Designing an antibody Fv against a Mucilaginibacter N-acetyltransferase

The target, an N-acetyltransferase from Mucilaginibacter, offers a site made mostly of β-strands, where acidic and basic side chains lie among aliphatic and aromatic ones. A binder must cover the nonpolar patches without burying an unpaired charge or crowding like charges together. Every structure and binding effect described here is computed, and none is measured.

Target sequence: MNPLNPIIVLIKNEERHHAGSFYVEEDGKRVAEMRYLIRDGIMNIYHTEVKPDLGGHKIGFQLVETGVKFARENNLQILPTCSFARSVFDRTPEFADVRVQEEEE

Starting Fv: VH: QVQLQESGPGLVKPSETLSLTCTVSGGSISVYSLSWIRQPPGKGLEWIGYIVLDWVTDYNPSLKSRVTISVDTSKKQFSLKLSSVTAADTAVYYCARTPLGDIDSMNVIWGQGTMVTVSS VL: QSALTQPASVSGSPGQSITISCTGTSSDIGGYDRVSWYQQHPGKAPKFMIYDDKPHPSGVSNRFSGSKSGNTASLTISGLQAEDEADYYCSSNFLGIIHAFGGGTKLTVL

Predicted structure:
Amino acid sequence: MNPLNPIIVLIKNEERHHAGSFYVEEDGKRVAEMRYLIRDGIMNIYHTEVKPDLGGHKIGFQLVETGVKFARENNLQILPTCSFARSVFDRTPEFADVRVQEEEE
Amino acid sequence: QVQLQESGPGLVKPSETLSLTCTVSGGSISVYSLSWIRQPPGKGLEWIGYIVLDWVTDYNPSLKSRVTISVDTSKKQFSLKLSSVTAADTAVYYCARTPLGDIDSMNVIWGQGTMVTVSS
Amino acid sequence: QSALTQPASVSGSPGQSITISCTGTSSDIGGYDRVSWYQQHPGKAPKFMIYDDKPHPSGVSNRFSGSKSGNTASLTISGLQAEDEADYYCSSNFLGIIHAFGGGTKLTVL
């Protein structure tokens, strides 16, 4: 028996007018999402939200990971503007290949 | 209380550029969609365009070749420029601010509008 | 021409309920776009009334309610009052971005 089963969720994507979301649904209702804007090859992740009853940080990480995979496949760099996405990138060296290098103040 | 106020010339000559500024007071423009909408006399609302995070702009296709929207975050202002105006551009011009976040703070705040007449 | 279709006019008597429709497509209202409703009295700026079927903001009567089914959103006004006589616009919103307005509906209170 494996006491730490991975959460397997279907992450969907919708994008219009350079704005988009990676999201999870239950019964046709969004229960988790990561919102982004794309400009000039940069994907700006500006909002991440997971409803409290979904094991928050695990689903949130999977959303960011999906965004990283999407960025790699589409030759995008990621600017993690929202604090959750920034913390994921700070903790996850494997994602550094798609992280935009931020300018000095 | 967040307020939006349009400002600029009320009369613009044909072929010139209409230039308006929306000033936001009592609130932020960060993480909001900042829009311009107009309404010709006696007619409906027409979306002109928007800007998000001083980043992504999109414009009504019928106006796209003549429109520029920009943001000055330090002044909490965003602006509309509409070039090569004709009498058909006579309208009340509104600015609006819409949250980009989840629905928990959904409120669309409109300016009071400013009449712009295009005439010789 | 607007991408969202509203009836040009609707009417009702004081105390009745009326519904104003806003029809889009499967790629906006029928997809994930959220619908905002605005009330405009003559000579005034539009006023934000309601967003989808969510609770309305402070200062908006609970007589106003929204719903969505398929490609059509609806604004319902119960207990119709004379001051409800106005123009009503729907708009389609994707992730906080307004993309379209309906053509507007004139509500007459008889």

Numbering runs sequentially along each chain and follows no antibody scheme. Binder residues are marked VH or VL, and unmarked residues belong to the target.

In the starting model, CDR-H2 covers the patch around L37 and Y46, with VH W55 reaching I38, R39, I42 and N44. In CDR-H3, the backbone of VH L100 hydrogen-bonds to R35. The light chain meets the stretch from E14 to Y23, where VL D33 forms a salt bridge with R16. Each variant is made from the running best, initially this design, and compared with it.

1. VL R34Y is predicted to destabilize the complex. Neither the arginine nor the tyrosine at this CDR-L1 position keeps a steady hold on the target, so the contacts do not explain the loss. The starting design remains the running best.

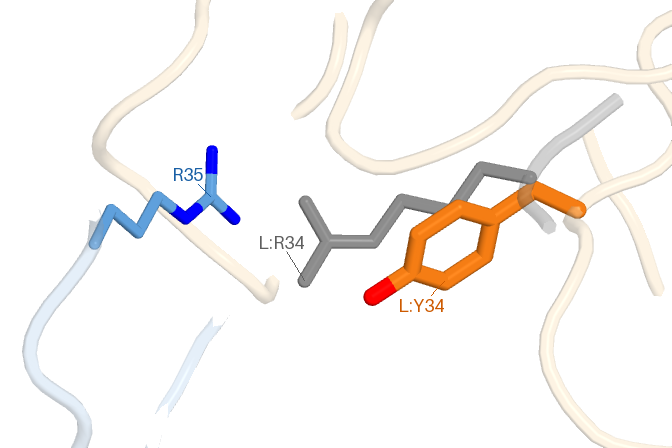
VL R34Y near target R35, with the old side chain in gray, the new one in orange and the target in blue. Dashes in these pictures mark polar contacts in a single prediction; the discussion ignores those that don't recur across predictions.

2. VL L95S, in CDR-L3, is predicted to be strongly deleterious. The leucine lies against A19, G20, S21 and R35, whereas the serine variant cannot be placed reliably on the target. Alanine and glycine leave a strand surface exposed, and serine is probably too short and polar to cover it. The leucine stays.

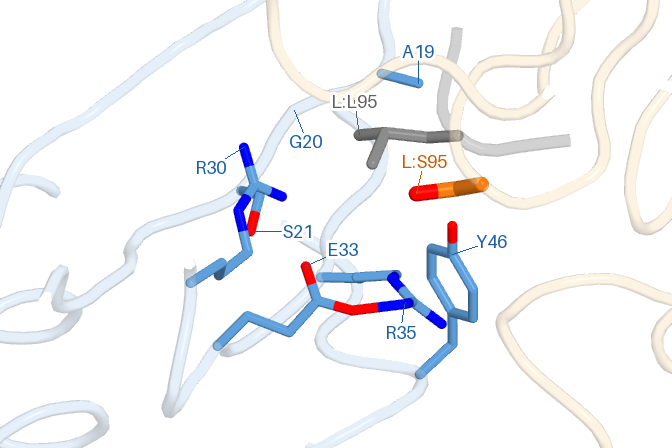
VL L95S, with target A19, G20, S21 and R35 among the residues shown.

3. With VH V52I, the Fv is predicted to bind more tightly. Valine at this CDR-H2 position touches only L37, while isoleucine also reaches Y46. Elsewhere, VH L100 gains H47 and VL L95 loses S21. The extra methylene plausibly fills space between two hydrophobic side chains while preserving the β-branched shape. This variant becomes the running best.

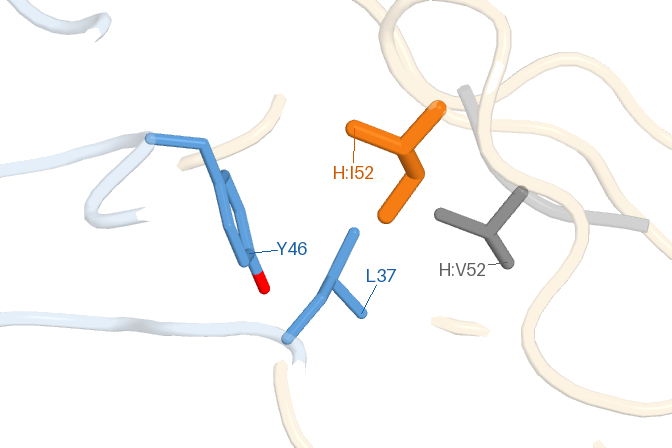
VH V52I beside target L37 and Y46.

4. VL I29V and VL R34Y, both in CDR-L1, together rank far lower. VL position 29 has no lasting target contact with either residue. In the running best, VL R34 sits near the like charge of R30, and tyrosine removes that proximity without adding a contact. Meanwhile VH I52 loses Y46, VH L100 loses H47, and a salt bridge from VH D102 to R35 breaks. The effect may be indirect, and neither edit is kept.

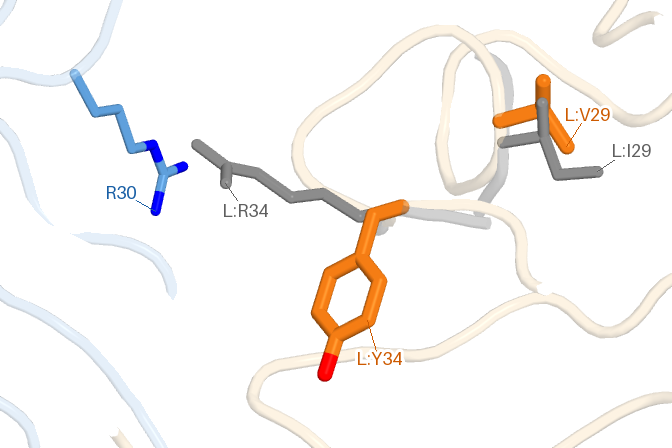
VL R34Y and VL I29V, shown with target R30.

5. Combining VH D102S with VL R34Y is predicted to be severely damaging. In CDR-H3, VH D102 pairs with R35 but also lies near the acidic E33. Serine hydrogen-bonds to both, while VL Y34 only grazes R30. Neutral hydrogen bonds may be a poor exchange for the salt bridge, although the tyrosine could account for the loss instead. The pair is discarded.

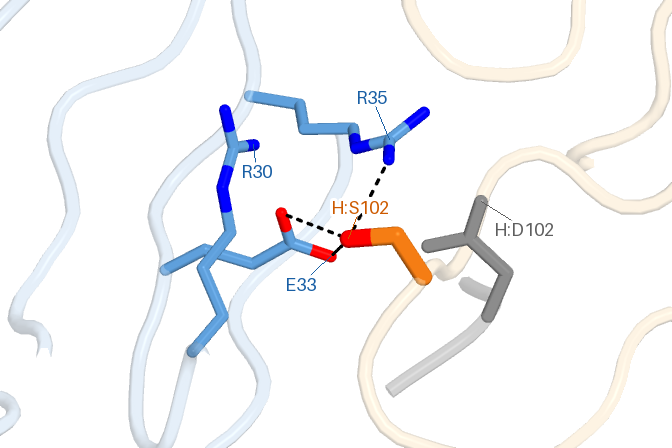
VH D102S with target R30, E33 and R35.

6. VH V56A with VL F94L is predicted to destabilize the complex greatly. VH V56, in CDR-H2, only brushes R39, but VL F94, in CDR-L3, spreads across E14, E15, R16 and A19. The variant has no dependable modelled position on the target. Losing the broad aromatic face is the likelier cause, though the edits are not tested separately. Both are dropped.

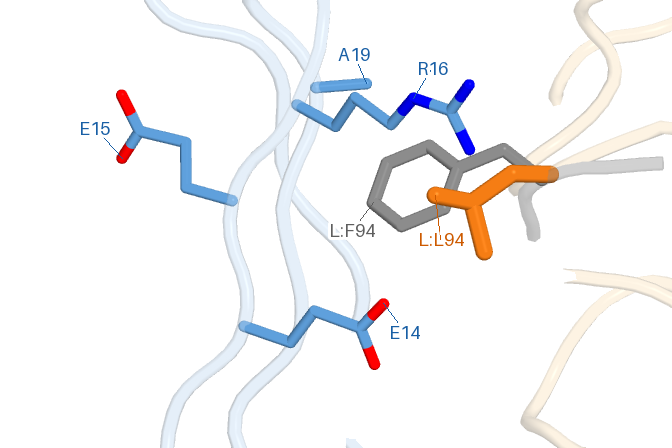
VL F94L with target E14, E15, R16 and A19.

7. The variant carrying VH I52F and VL R34W is predicted to bind much more weakly. Its placement is too uncertain to show what replaces the contacts of VH I52 with L37 and Y46, or what the tryptophan does near R30. A rigid ring may not fit where isoleucine does, but either enlarged side chain could be responsible. The running best is unchanged.

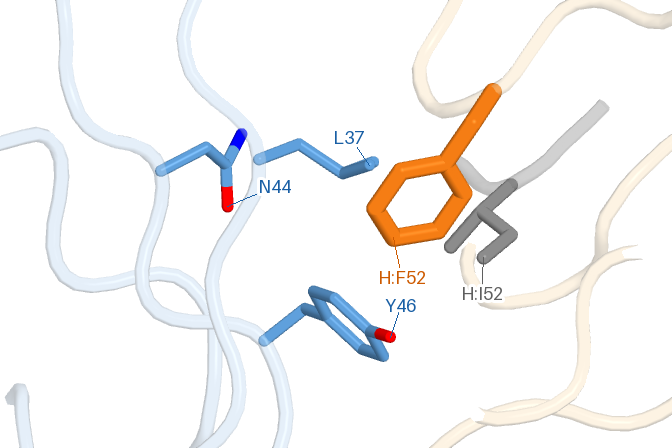
VH I52F with target L37, N44 and Y46.

8. VH L100I paired with VL L95W ranks far lower. The isoleucine keeps the backbone hydrogen bond to R35 and the contact with Y46, trading H47 for packing against R35. The tryptophan still covers A19 and G20, adds S21 and hydrogen-bonds to E14, but gives up the leucine's packing and backbone hydrogen bond with R35. VH D102 also loses its salt bridge to R35. The bulky indole may disturb the arrangement around this arginine, though its share of the loss is unknown. The variant is set aside.

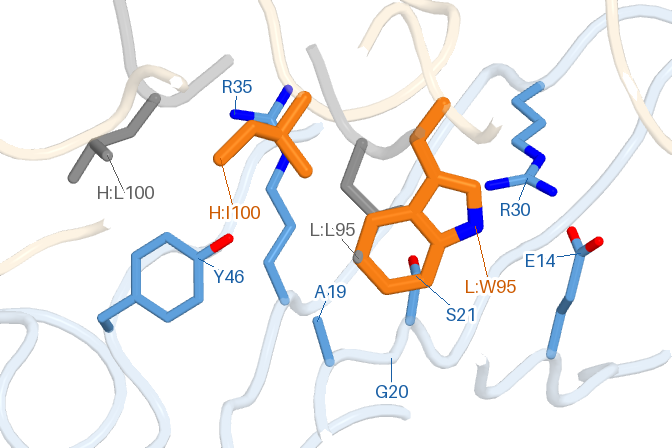
VL L95W and VH L100I with target E14, A19, G20, S21, R35 and Y46.

9. Together, VH Y50W and VL D53E are predicted to be deleterious. VH Y50, in CDR-H2, makes glancing contact with A19, and VL D53, in CDR-L2, forms a salt bridge with K29. Neither replacement engages the target consistently, and VH I52 loses Y46. Glutamate preserves the charge, but its extra length may misplace the carboxylate. Neither edit goes forward.

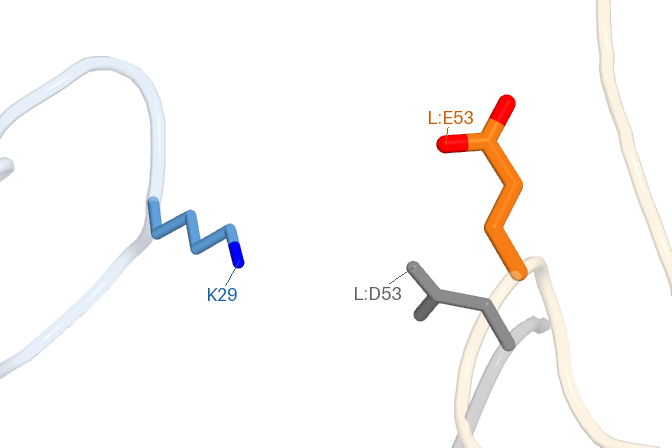
VL D53E and target K29.

10. VL H99L, in CDR-L3, is predicted to bind more weakly. The histidine has no persistent partner in the running best, whereas leucine rests against H17. However, VH I52 loses Y46 and VL Y32 loses Y23, so the new contact may cost a better fit elsewhere. The histidine is retained.

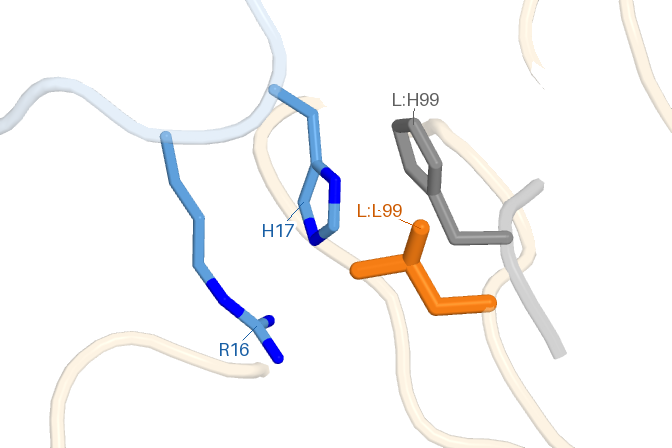
VL H99L near target R16 and H17.

11. Making VH T57I and VH L100Y together is predicted to destabilize the complex. In CDR-H2, the threonine touches L37 and the isoleucine does not. The tyrosine repeats the leucine's contacts with R35, Y46 and H47, so its larger ring wins no new partner, and the salt bridge from VH D102 to R35 disappears. Either lost interaction could matter, and the running best stands.

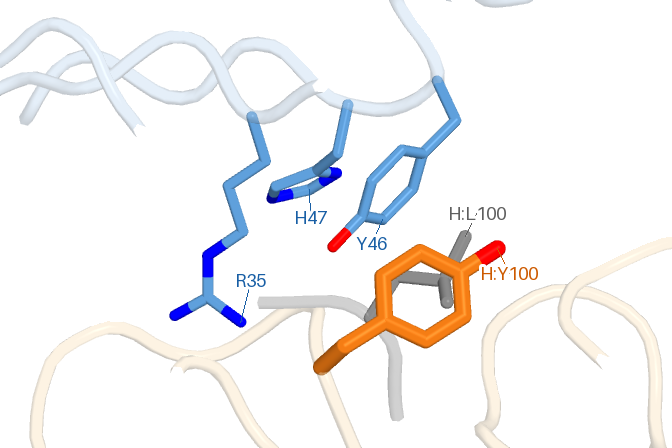
VH L100Y with target R35, Y46 and H47.

12. VH V31I, in CDR-H1, ranks lower. Valine makes no regular contact with the target, and isoleucine only skims Y46, while VL Y32 loses Y23. The contacts explain little here, but the substitution that helped at VH position 52 evidently does not help everywhere. The valine remains.

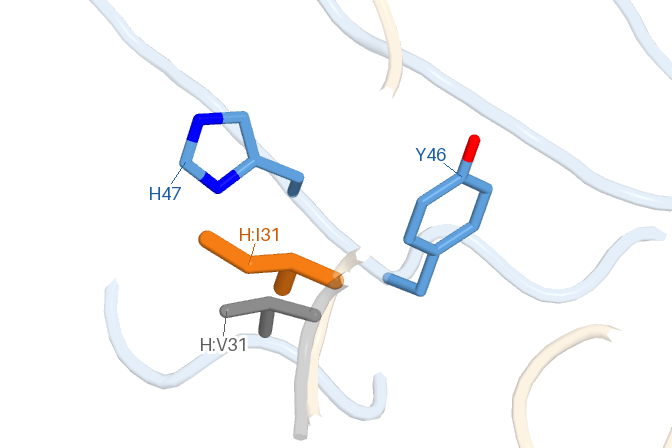
VH V31I near target Y46 and H47, with the old binder overlaid on the new pose.

13. VH L100F with VL F94I is predicted to be highly damaging. The Fv shifts on the target. VH F100 keeps the backbone hydrogen bond to R35 and touches A19, G20, L37 and Y46, but leaves H47. VL I94 holds E14 and R16 but no longer covers E15 or A19. VH I52 loses Y46, and VH D102 loses its salt bridge to R35. The ring's wider reach may reflect a displaced binder more than a good fit. Both edits are rejected.

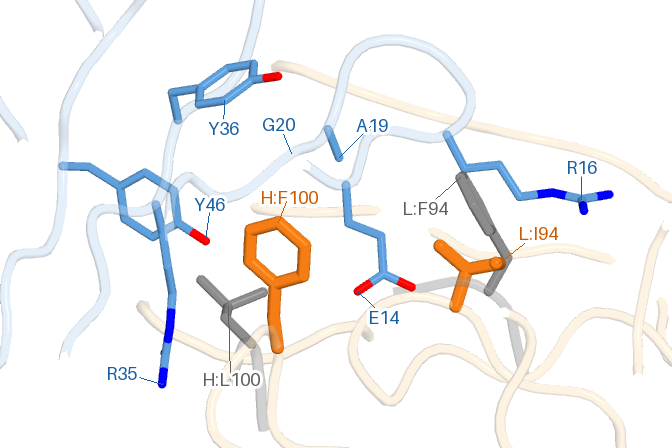
VH L100F and VL F94I with target E14, R16, A19, G20, R35 and Y46, the old binder overlaid on the new pose.

14. The combination of VH G101L and VL R34Y is predicted to bind more weakly. The CDR-H3 glycine lightly touches R35, H47 and E49, while the leucine settles against Y46 and H47. VH I52 and VH L100 lose those same two partners, suggesting that the new side chain competes for surface already covered. VL Y34 moves clear of R30 and finds no other partner. The pair is not kept.

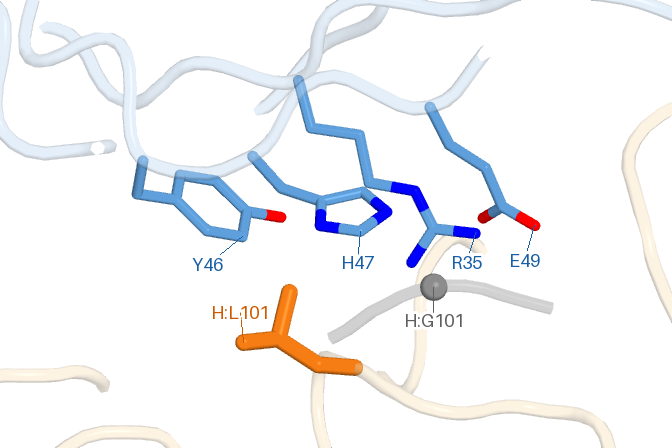
VH G101L with target R35, Y46, H47 and E49.

15. VH W55Y together with VH D102S is predicted to be deleterious. The tryptophan spans L37, R39, I42 and N44, but tyrosine retains only R39, probably because one ring cannot cover the same area. Serine escapes the like charge of E33 and replaces the salt bridge to R35 with a backbone hydrogen bond. Either change could contribute, and neither is adopted.

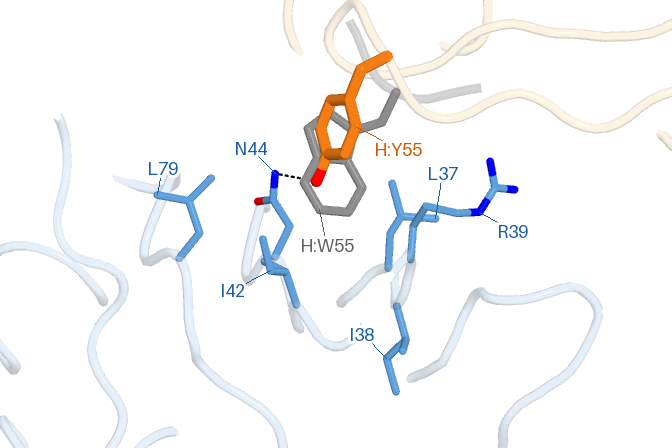
VH W55Y with target L37, I38, R39, I42, N44 and L79.

16. VL R34Y alone, now on the VH I52 background, ranks far lower. The tyrosine removes a positive charge near R30 but makes only faint contact there. VH I52 loses Y46, and VH D102 loses its salt bridge to R35. This edit is therefore enough for a large predicted loss, which cautions against blaming its partners in variants 4, 5 and 14. The running best keeps its arginine.

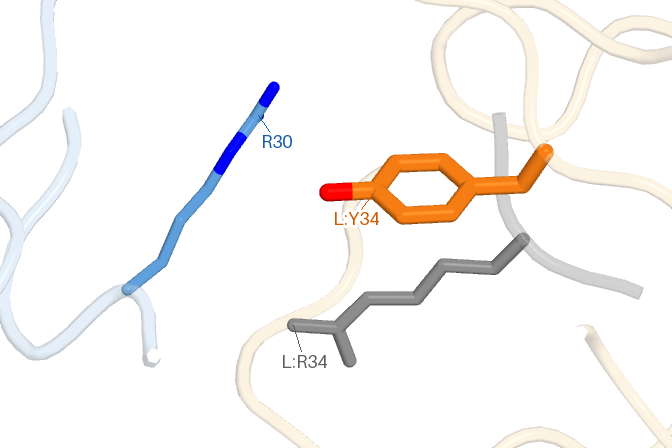
VL R34Y beside target R30.

17. VH L100I combined with VL R34Y is predicted to stabilize the complex. The isoleucine preserves the leucine's contacts with R35, Y46 and H47. The tyrosine, replacing a like charge, now lies against R30 and hydrogen-bonds to its backbone. CDR-H2 gains too, as VH L53 reaches L37, VH V56 reaches H18, and the VH D54 backbone bonds to R39. Only VH L100I separates this variant from variant 16, so the β-branched residue may seat the Fv in a way that lets the tyrosine engage. The isoleucine is not tested alone. Both edits enter the running best.

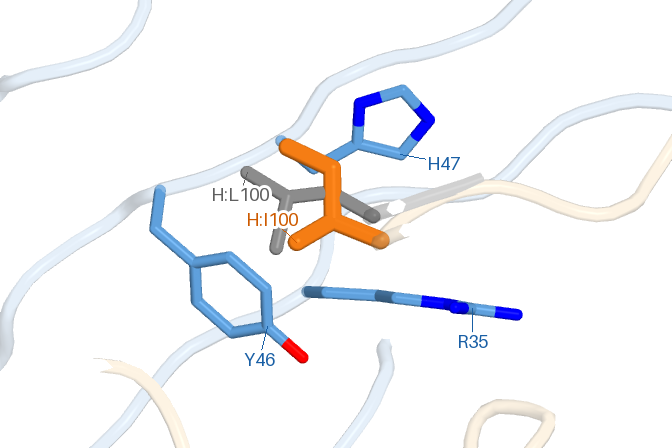
VH L100I with target R35, Y46 and H47.

18. The reversion VL Y34R, accompanied by VL G96N, is predicted to destabilize the complex. Arginine gives up the tyrosine's packing and hydrogen bond with R30, keeping only marginal contact. In CDR-L3, asparagine hydrogen-bonds to R35, which glycine scarcely touches, but VH I52, VH I100 and VH I103 lose Y46, H47 and V31 respectively. This fits a useful role for the tyrosine beside VH I100, although the asparagine may also be at fault. Neither edit is carried forward.

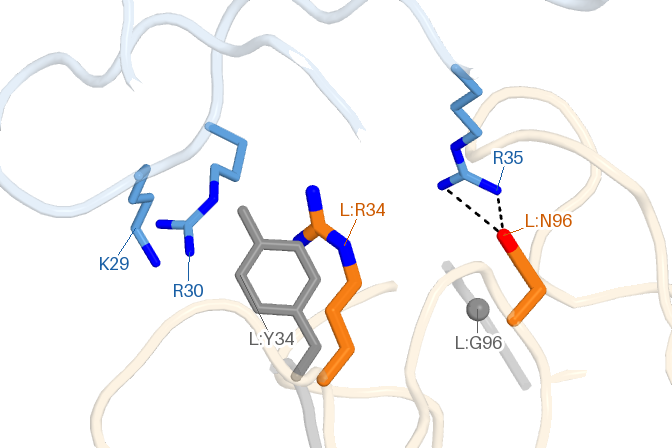
VL Y34R and VL G96N with target K29, R30 and R35.

The best design overall is variant 17, which carries VH V52I, VH L100I and VL R34Y. It ranks far higher than the starting Fv, and its interface is modelled with confidence.

Final Fv: VH: QVQLQESGPGLVKPSETLSLTCTVSGGSISVYSLSWIRQPPGKGLEWIGYIILDWVTDYNPSLKSRVTISVDTSKKQFSLKLSSVTAADTAVYYCARTPIGDIDSMNVIWGQGTMVTVSS VL: QSALTQPASVSGSPGQSITISCTGTSSDIGGYDYVSWYQQHPGKAPKFMIYDDKPHPSGVSNRFSGSKSGNTASLTISGLQAEDEADYYCSSNFLGIIHAFGGGTKLTVL

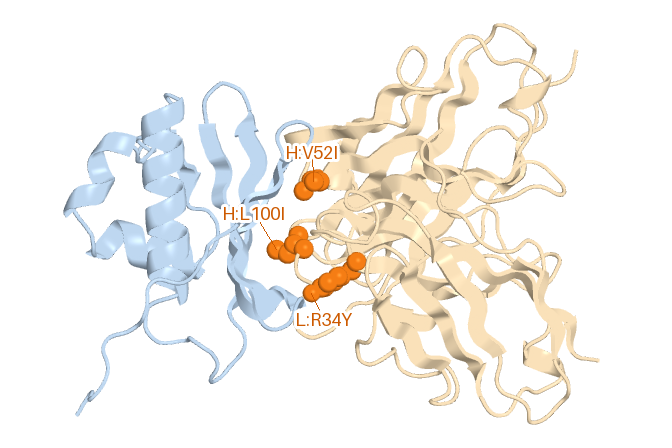
The final complex, with the target in pale blue, the binder in pale orange and the side chains that differ from the start as orange spheres.

Against this target, the predictions favor closely fitted nonpolar side chains at the center of the interface. Isoleucine suits VH position 52, against L37 and Y46, and leucine suits VL position 95, over A19 and G20. Broad aromatic residues appear useful at VH W55, across the patch from L37 to N44, and at VL F94, over E14, E15, R16 and A19, although both are only replaced alongside other edits. VH I100, against Y46 and H47, and VL Y34, against R30, are favored as a pair, since the tyrosine without the isoleucine is predicted to be damaging.

The favored model also matches the target's basic residues with aspartates: VH D102 with R30 and R35, VL D33 with R16, and VL D53 with K29. Backbone hydrogen bonds from VH I100 and VL L95 further secure R35. The predictions argue against a small polar residue at VL position 95 and, less firmly, against larger rings at VH positions 52 and 100 or VL position 95. They also disfavor edits that gain one local contact while loosening the established hold on Y46, H47 and R35.